The target is YgiN, a quinol monooxygenase from Pseudomonadota. The site lies on its helices and mixes nonpolar side chains with polar and charged ones. The binder is a nanobody, numbered sequentially along its chain rather than by an antibody scheme. All structures and outcomes here are computed predictions, untested by experiment.

Target sequence: MFVVTVSIEVNAGQVDAFLPLMLQNARASLSSEPGCRQFDVYTNPERPEAVFLFEVYDSAAAFDAHLSSDHFKQFDRVTAEMIASKQVETFTEVQG

Starting nanobody: EVQLVESGGGLVQAGGSLRLSCVASGITIGDSALAWYRQPPGNERDWVATIYGDKLVYADSVKGRFTVSRDNAKNTLYLQMNSLEPEDTATYYCWDFDNDIWGQGTLVTVSS

A model of the two together, with the target as the first chain:
């Protein structure tokens, strides 16, 4: 499994407009990408502009397919002006 | 082809009400994130409200005054606008996020 975490700071006052778009991107990823296993969206009431994503893919190649998808590219284009900062980290599963 | 057509705009006095319609073709409105935006004269488009599945989210400036609803049989999204103020004067647009398609807009003018 290939895990991606994303920490997003949304511009002040834009979180309510942003979240439905992120949820639609998550739904499209789960329904249209055979290699997307999990796509969870989290908020923190004490930091209302913070959005955290926990994503699980079959492989790094499956994550590359996500980044190339029409639904991600649409999401990325539309939301670019709403995002103050974004940090992406990737992790490979340790096999036991 | 995806197409969105807004209607229902017009001139209304402050405190009045209007209902806007957005008729969709080429999509089923229940499957997409749809939003209302408005563009005041000489300004950029501002987000008004979004419907996503059965979830509704509103901008703070319209909460309690505006209501979004849909009629799946008519493939139509509505914006009910009550207690209108001059600051609500704008061209109102319907937007389909999945396809990045906008309607042509319908003008709402609120006189004092």
């Amino acid at each position: 499994m290939f895990v991606v975490t994303v920490s997003i700071e949304v511009n002040a006052g834009q979180v309510d407009a942003f979240l439905p778009l992120m949820l639609q991107n998550a739904r499209a990823s789960l329904s249209s990408e055979p290699g997307c296993r999990q796509f969870d969206v989290y908020t923190n009431p004490e930091r209302p502009e913070a959005v955290f994503l926990f994503e699980v893919y079959d492989s790094a190649a499956a994550f590359d397919a996500h980044l190339s998808s029409d639904h991600f590219k649409q999401f990325d284009r539309v939301t670019a002006e709403m995002i103050a900062s974004k940090q992406v980290e990737t992790f490979t599963e340790v096999q036991g | 082809e995806v197409q969105l057509v807004e209607s229902g705009g017009g001139l209304v006095q402050a405190g009045g009400s209007l209902r806007l319609s957005c008729v969709a073709s080429g999509i089923t409105i229940g499957d997409s994130a749809l939003a209302w935006y408005r563009q005041p004269p000489g300004n950029e488009r501002d987000w008004v409200a979004t419907i996503y599945g059965d979830k509704l989210v509103y901008a703070d400036s319209v909460k309690g005054r505006f209501t979004v609803s849909r009629d799946n049989a008519k493939n139509t999204l509505y914006l009910q606008m009550n207690s209108l103020e001059p600051e609500d004067t704008a061209t109102y647009y319907c937007w389909d996020f999945d396809n990045d398609i906008w309607g042509q807009g319908t003008l709402v003018t609120v006189s004092s």

In the starting model, the binder's CDR3 sets Trp95 and Phe97 against target Leu21 and Val78. Phe97 also meets target Gln24, Gln74 and Phe75, and its backbone hydrogen-bonds to Gln74. The binder's framework Trp47 rests on target Asp16 and Ala17.

Round 1 changes Gly53 to Asp in CDR2, where the glycine has no lasting contact with the target. The variant is predicted to bind about as well as the parent, the best design so far, and is not kept. Asp53 forms a salt bridge with target Arg27, but the cost of desolvating the charges or replacing a flexible glycine may offset it.

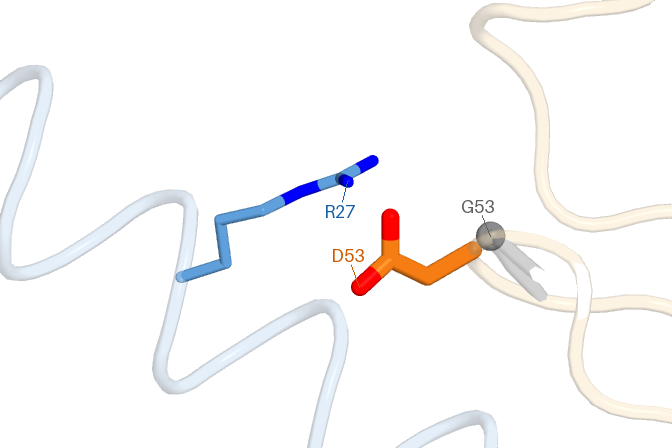
Gly53 to Asp, with the old residue in gray, the new one in orange and target Arg27 in blue. Throughout, dashed lines are the polar contacts of just the one model drawn; the text goes by what most predictions agree on, which may be fewer bonds.

Round 2 changes Lys55 to Leu, at another CDR2 position without a consistent target contact. Checked in silico, this looks like a large downgrade. The nanobody can no longer be placed reliably on the target, a result the contacts do not explain.

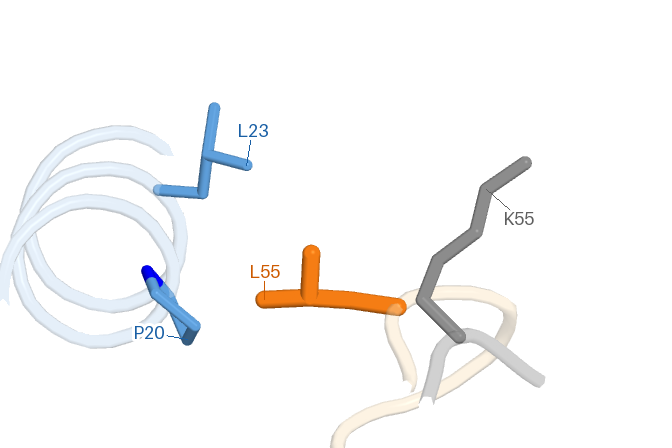
Lys55 to Leu, overlaid on the parent's pose, with target Pro20 and Leu23.

Round 3 changes Tyr52 to Leu in CDR2. The tyrosine lies against target Leu23 and Gln24 and hydrogen-bonds to the Leu23 backbone. The change is expected to improve binding, and the variant becomes the parent. Leu52 gives up the hydrogen bond but touches target Pro20 and Arg27 as well as Leu23 and Gln24, while binder Lys55 now reaches Leu23. The smaller nonpolar side chain probably lets the loop settle more closely against the helix.

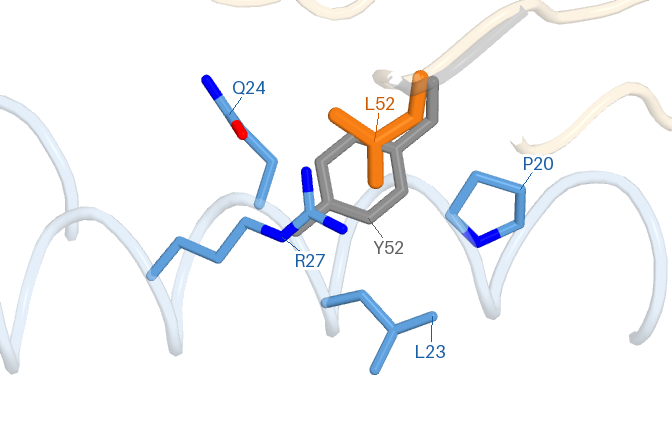
Tyr52 to Leu, with target Pro20, Leu23, Gln24 and Arg27.

Round 4 returns to Lys55 to Leu, now that the lysine touches target Leu23. The variant is predicted to be a much weaker binder than the parent and has no well-defined binding position. In this setting the loop may depend on the lysine's charge or reach.

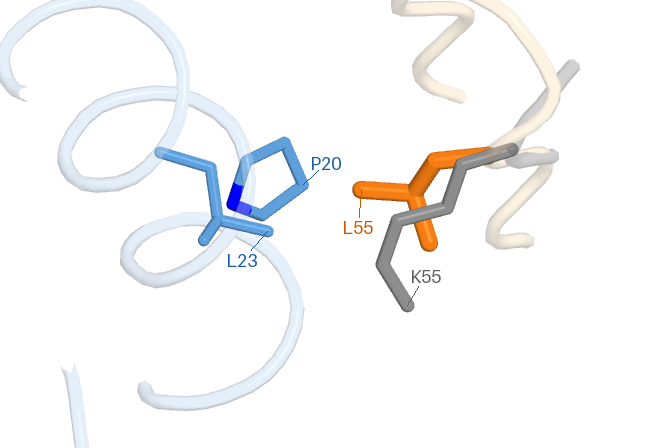
Lys55 to Leu, superposed on the parent's pose beside target Pro20 and Leu23.

Round 5 changes Thr50 to Asp in CDR2, where the threonine rests on target Pro20. In silico, this looks like a severe loss, and no dependable complex emerges. A carboxylate is probably costly against the nonpolar proline ring, with acidic target Asp16 in the vicinity.

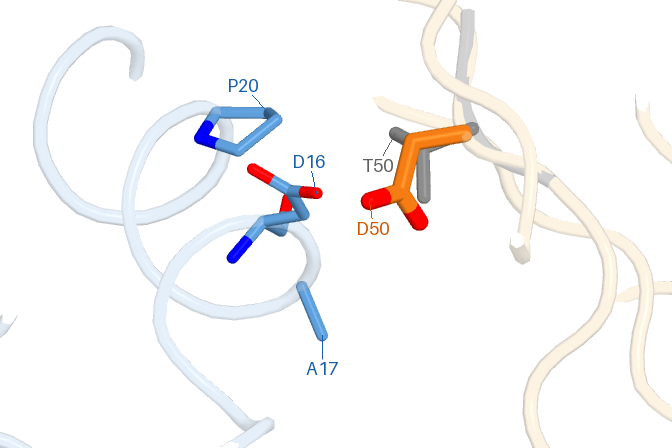
Thr50 to Asp, overlaid on the parent's pose, with target Asp16, Ala17 and Pro20.

Round 6 changes Thr50 to Glu, placing a longer side chain at the same contact with target Pro20. This is expected to weaken binding greatly, and the binder's placement is again uncertain. The failure of both acids suggests that the trouble lies in their charge more than their length.

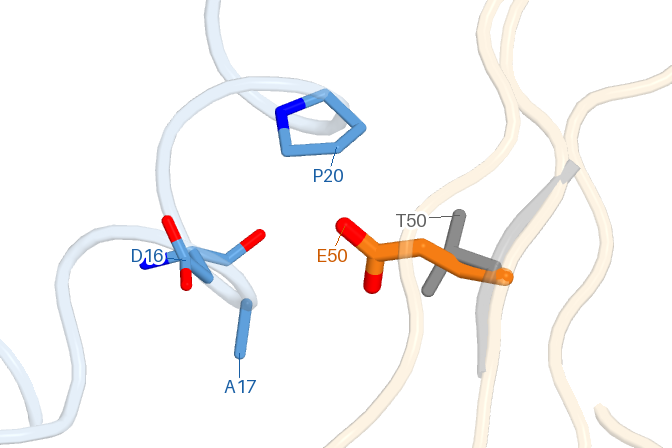
Thr50 to Glu, superposed on the parent's pose near target Asp16, Ala17 and Pro20.

Round 7 changes Asp100 to Glu in CDR3, where the aspartate touches target Gln74. The variant is modelled as a far weaker binder than the parent, with no settled orientation on the target. Since the charge is unchanged, the extra methylene may misplace the carboxylate or disturb the loop.

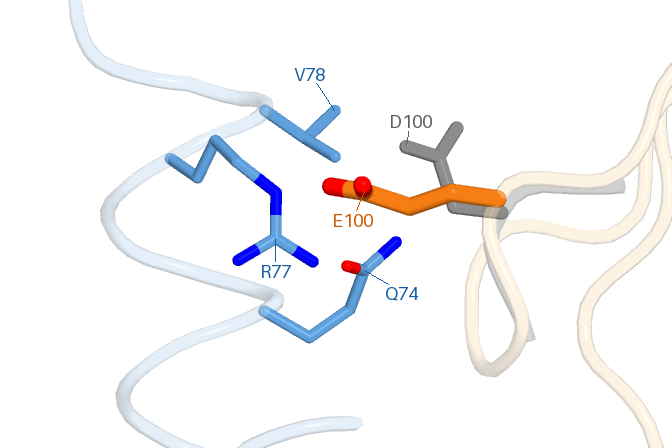
Asp100 to Glu, overlaid on the parent's pose, with target Gln74, Arg77 and Val78.

Round 8 combines Leu52 to Ile with Asp100 to Tyr. In the parent, Leu52 meets target Pro20, Leu23, Gln24 and Arg27, and Asp100 meets target Gln74. Checked computationally, the pair looks like a major downgrade. There is no reliable interface to inspect, and this round cannot assign the loss to either change.

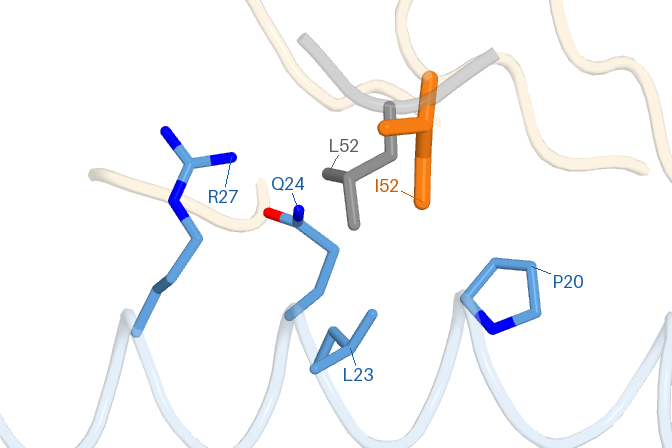
Leu52 to Ile, with target Pro20, Leu23, Gln24 and Arg27.

Round 9 changes Ala33 to Ile in CDR1, where the alanine sits against target Gln24. The change is expected to weaken binding sharply. The variant finds no convincing fit, possibly because isoleucine is too large for the space between this loop and the helix.

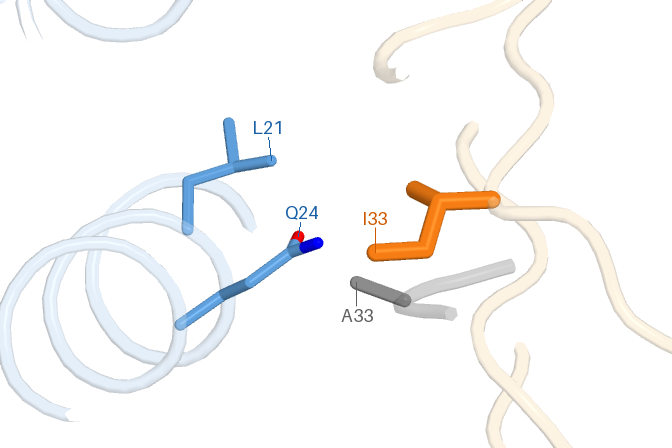
Ala33 to Ile, with target Leu21 and Gln24.

Round 10 changes Asp98 to Glu in CDR3. The aspartate both lies against target Gln24 and hydrogen-bonds to it. Relative to the parent, the variant is a much weaker predicted binder, and its bound arrangement is unresolved. This polar contact may need the shorter side chain.

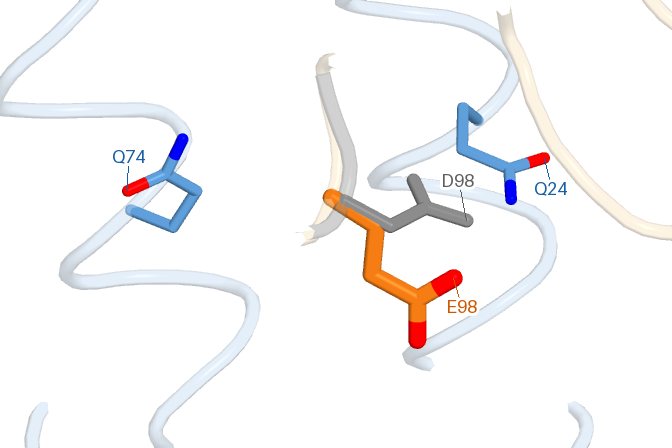
Asp98 to Glu, overlaid on the parent's pose, with target Gln24 and Gln74.

Round 11 changes Ala33 to Val, revisiting the CDR1 contact with target Gln24. In silico it looks like an upgrade, and it is carried forward. Val33 keeps that contact, and the binder's framework Lys63 gains a salt bridge with target Asp16, although binder Leu52 loses touch with target Gln24 and Arg27. These scattered effects suggest a small shift in how the nanobody sits. Valine may fill a space that alanine leaves open and that isoleucine, one carbon larger, overfills.

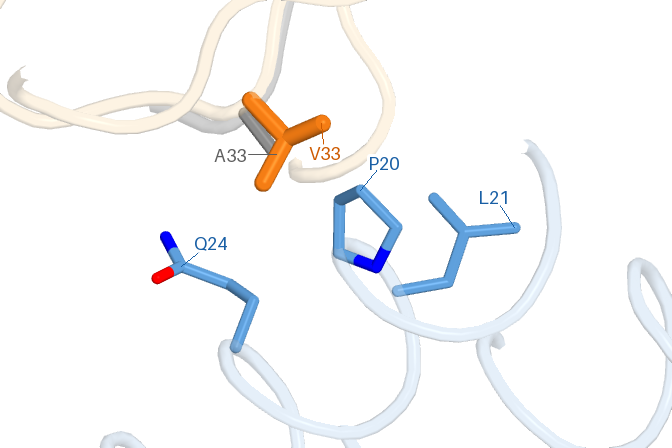
Ala33 to Val, with target Pro20, Leu21 and Gln24.

Round 12 tries Asp98 to Glu on the new parent, whose aspartate still touches and hydrogen-bonds to target Gln24. The change is expected to weaken binding. Glu98 retains the hydrogen bond but not the close packing. Binder Asp31 also loses a backbone hydrogen bond to Gln24, and binder Phe97 no longer nestles against target Gln74. The longer acid seems to keep its own bond at the expense of nearby contacts.

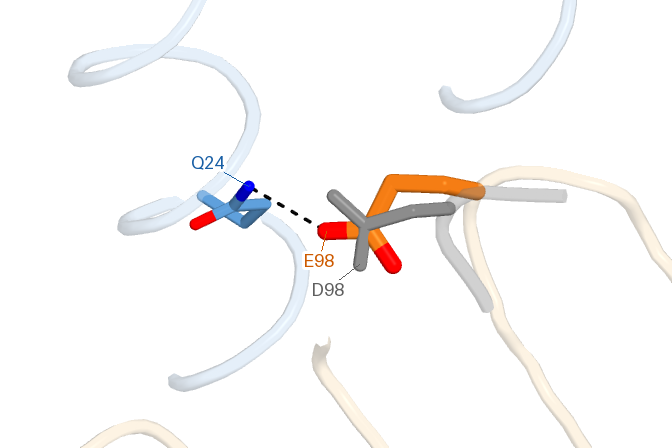
Asp98 to Glu, with target Gln24.

Round 13 changes Leu52 to Ile alone, with the leucine now touching target Pro20 and Leu23. The variant is predicted to bind far more weakly than the parent and cannot be positioned with confidence. The two residues are isomers, so shape is the likely cause: isoleucine branches next to the backbone and may crowd the loop. This change could account for round 8, leaving the effect of Tyr100 unknown.

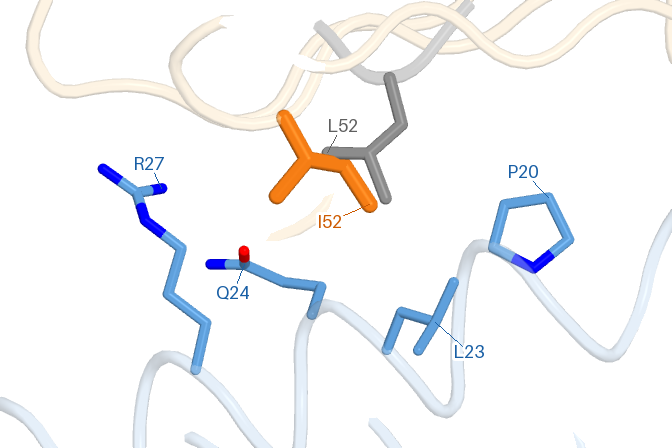
Leu52 to Ile, shown among target Pro20, Leu23, Gln24 and Arg27.

Round 14 changes Val57 to Lys in CDR2, where the valine lies against target Asp16. Checked in silico, this looks like an improvement, and the variant becomes the parent. Lys57 keeps the contact, adds a salt bridge to Asp16 and extends to target Pro20. Binder Val33 also reaches Pro20, and binder Asp60 no longer sits close to the like-charged Asp16. Lysine plausibly suits this spot because its hydrocarbon stem can cover the proline while its amino group pairs with the acid.

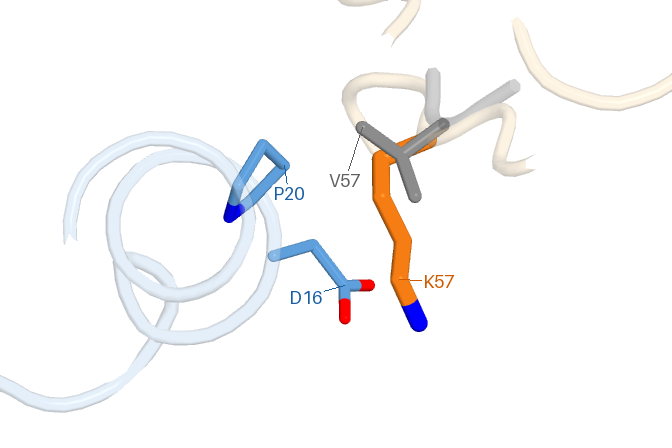
Val57 to Lys, with target Asp16 and Pro20.

Round 15 combines Gly53 to Asp with Lys55 to Leu. The glycine has no persistent target contact, and the lysine touches target Leu23. Together the changes are expected to improve binding, and both are kept. Asp53 forms a salt bridge with target Arg27, and Leu55 joins the side chains around target Pro20. On earlier parents, Asp53 alone is about neutral and Leu55 alone is strongly unfavorable. The two may support each other, or the intervening changes may accommodate them, with Lys57 perhaps replacing the positive charge lost at position 55. No variant separates these explanations.

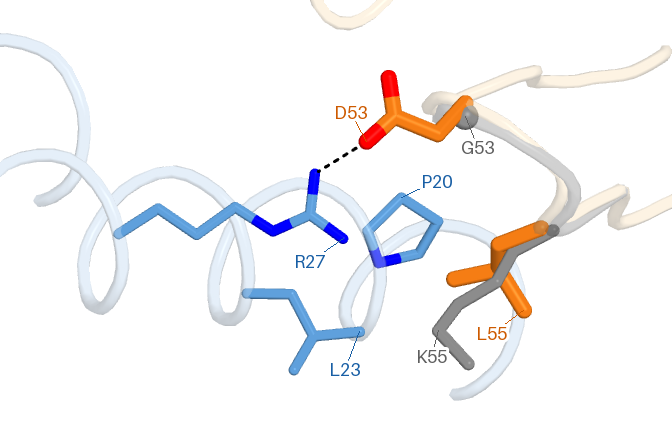
Gly53 to Asp and Lys55 to Leu, with target Pro20, Leu23 and Arg27.

Round 16 combines Asp53 to Glu with Phe97 to Trp. Asp53 pairs with target Arg27, while Phe97 contacts target Leu21, Gln24, Gln74, Phe75 and Val78 and makes a backbone hydrogen bond to Gln74. The variant is computed to be a far weaker binder than the parent. Both new residues retain these interactions, but binder Trp95 loses its contact with target Leu21. The larger ring at position 97 may displace it, though neither change is isolated and the contacts only partly explain so large a loss.

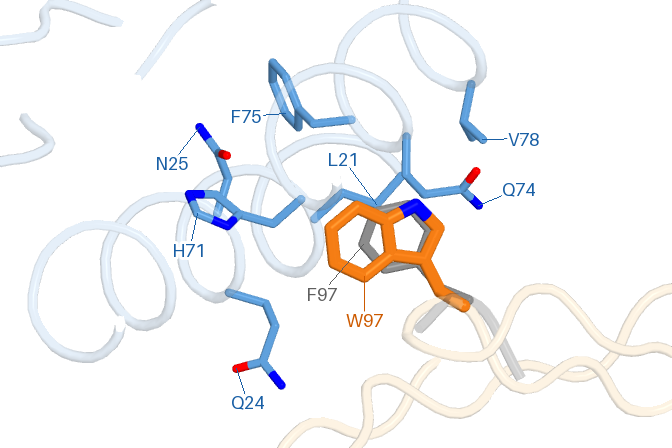
Phe97 to Trp, with target Leu21, Gln24, Asn25, His71, Gln74, Phe75 and Val78.

The best design overall comes from round 15 and is predicted to bind far better than the starting nanobody, with a confidently modelled interface. It carries Ala33 to Val, Tyr52 to Leu, Gly53 to Asp, Lys55 to Leu and Val57 to Lys.

Final nanobody: EVQLVESGGGLVQAGGSLRLSCVASGITIGDSVLAWYRQPPGNERDWVATILDDLLKYADSVKGRFTVSRDNAKNTLYLQMNSLEPEDTATYYCWDFDNDIWGQGTLVTVSS

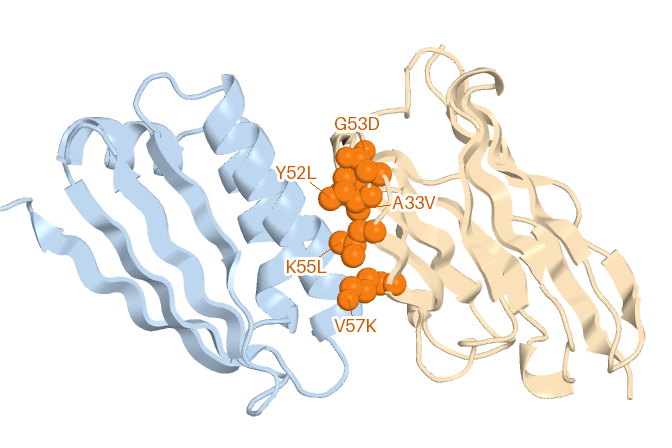
The whole final complex, with the target in pale blue, the binder in pale orange and the side chains that differ from the start as orange spheres.

For this target, the predictions favor a nonpolar center flanked by complementary charges. Binder Trp95 and Phe97 supply aromatic cover for the patch around target Leu21 and Val78, and binder Trp47 lies over target Asp16 and Ala17. Around target Pro20, the preferred binder residues are a compact valine at 33, an uncharged threonine at 50 and leucine at 52. Leucine at 55 is favored only in a design that also has Val33, Asp53 and Lys57. At the edges, binder Lys57 and Lys63 pair with target Asp16, binder Asp53 with target Arg27, and binder Asp100 with target Arg77, while the binder's short Asp98 hydrogen-bonds to target Gln24. The predictions argue against acids at binder position 50, isoleucine at 33 or 52, glutamate at 98 or 100, and Glu53 combined with Trp97.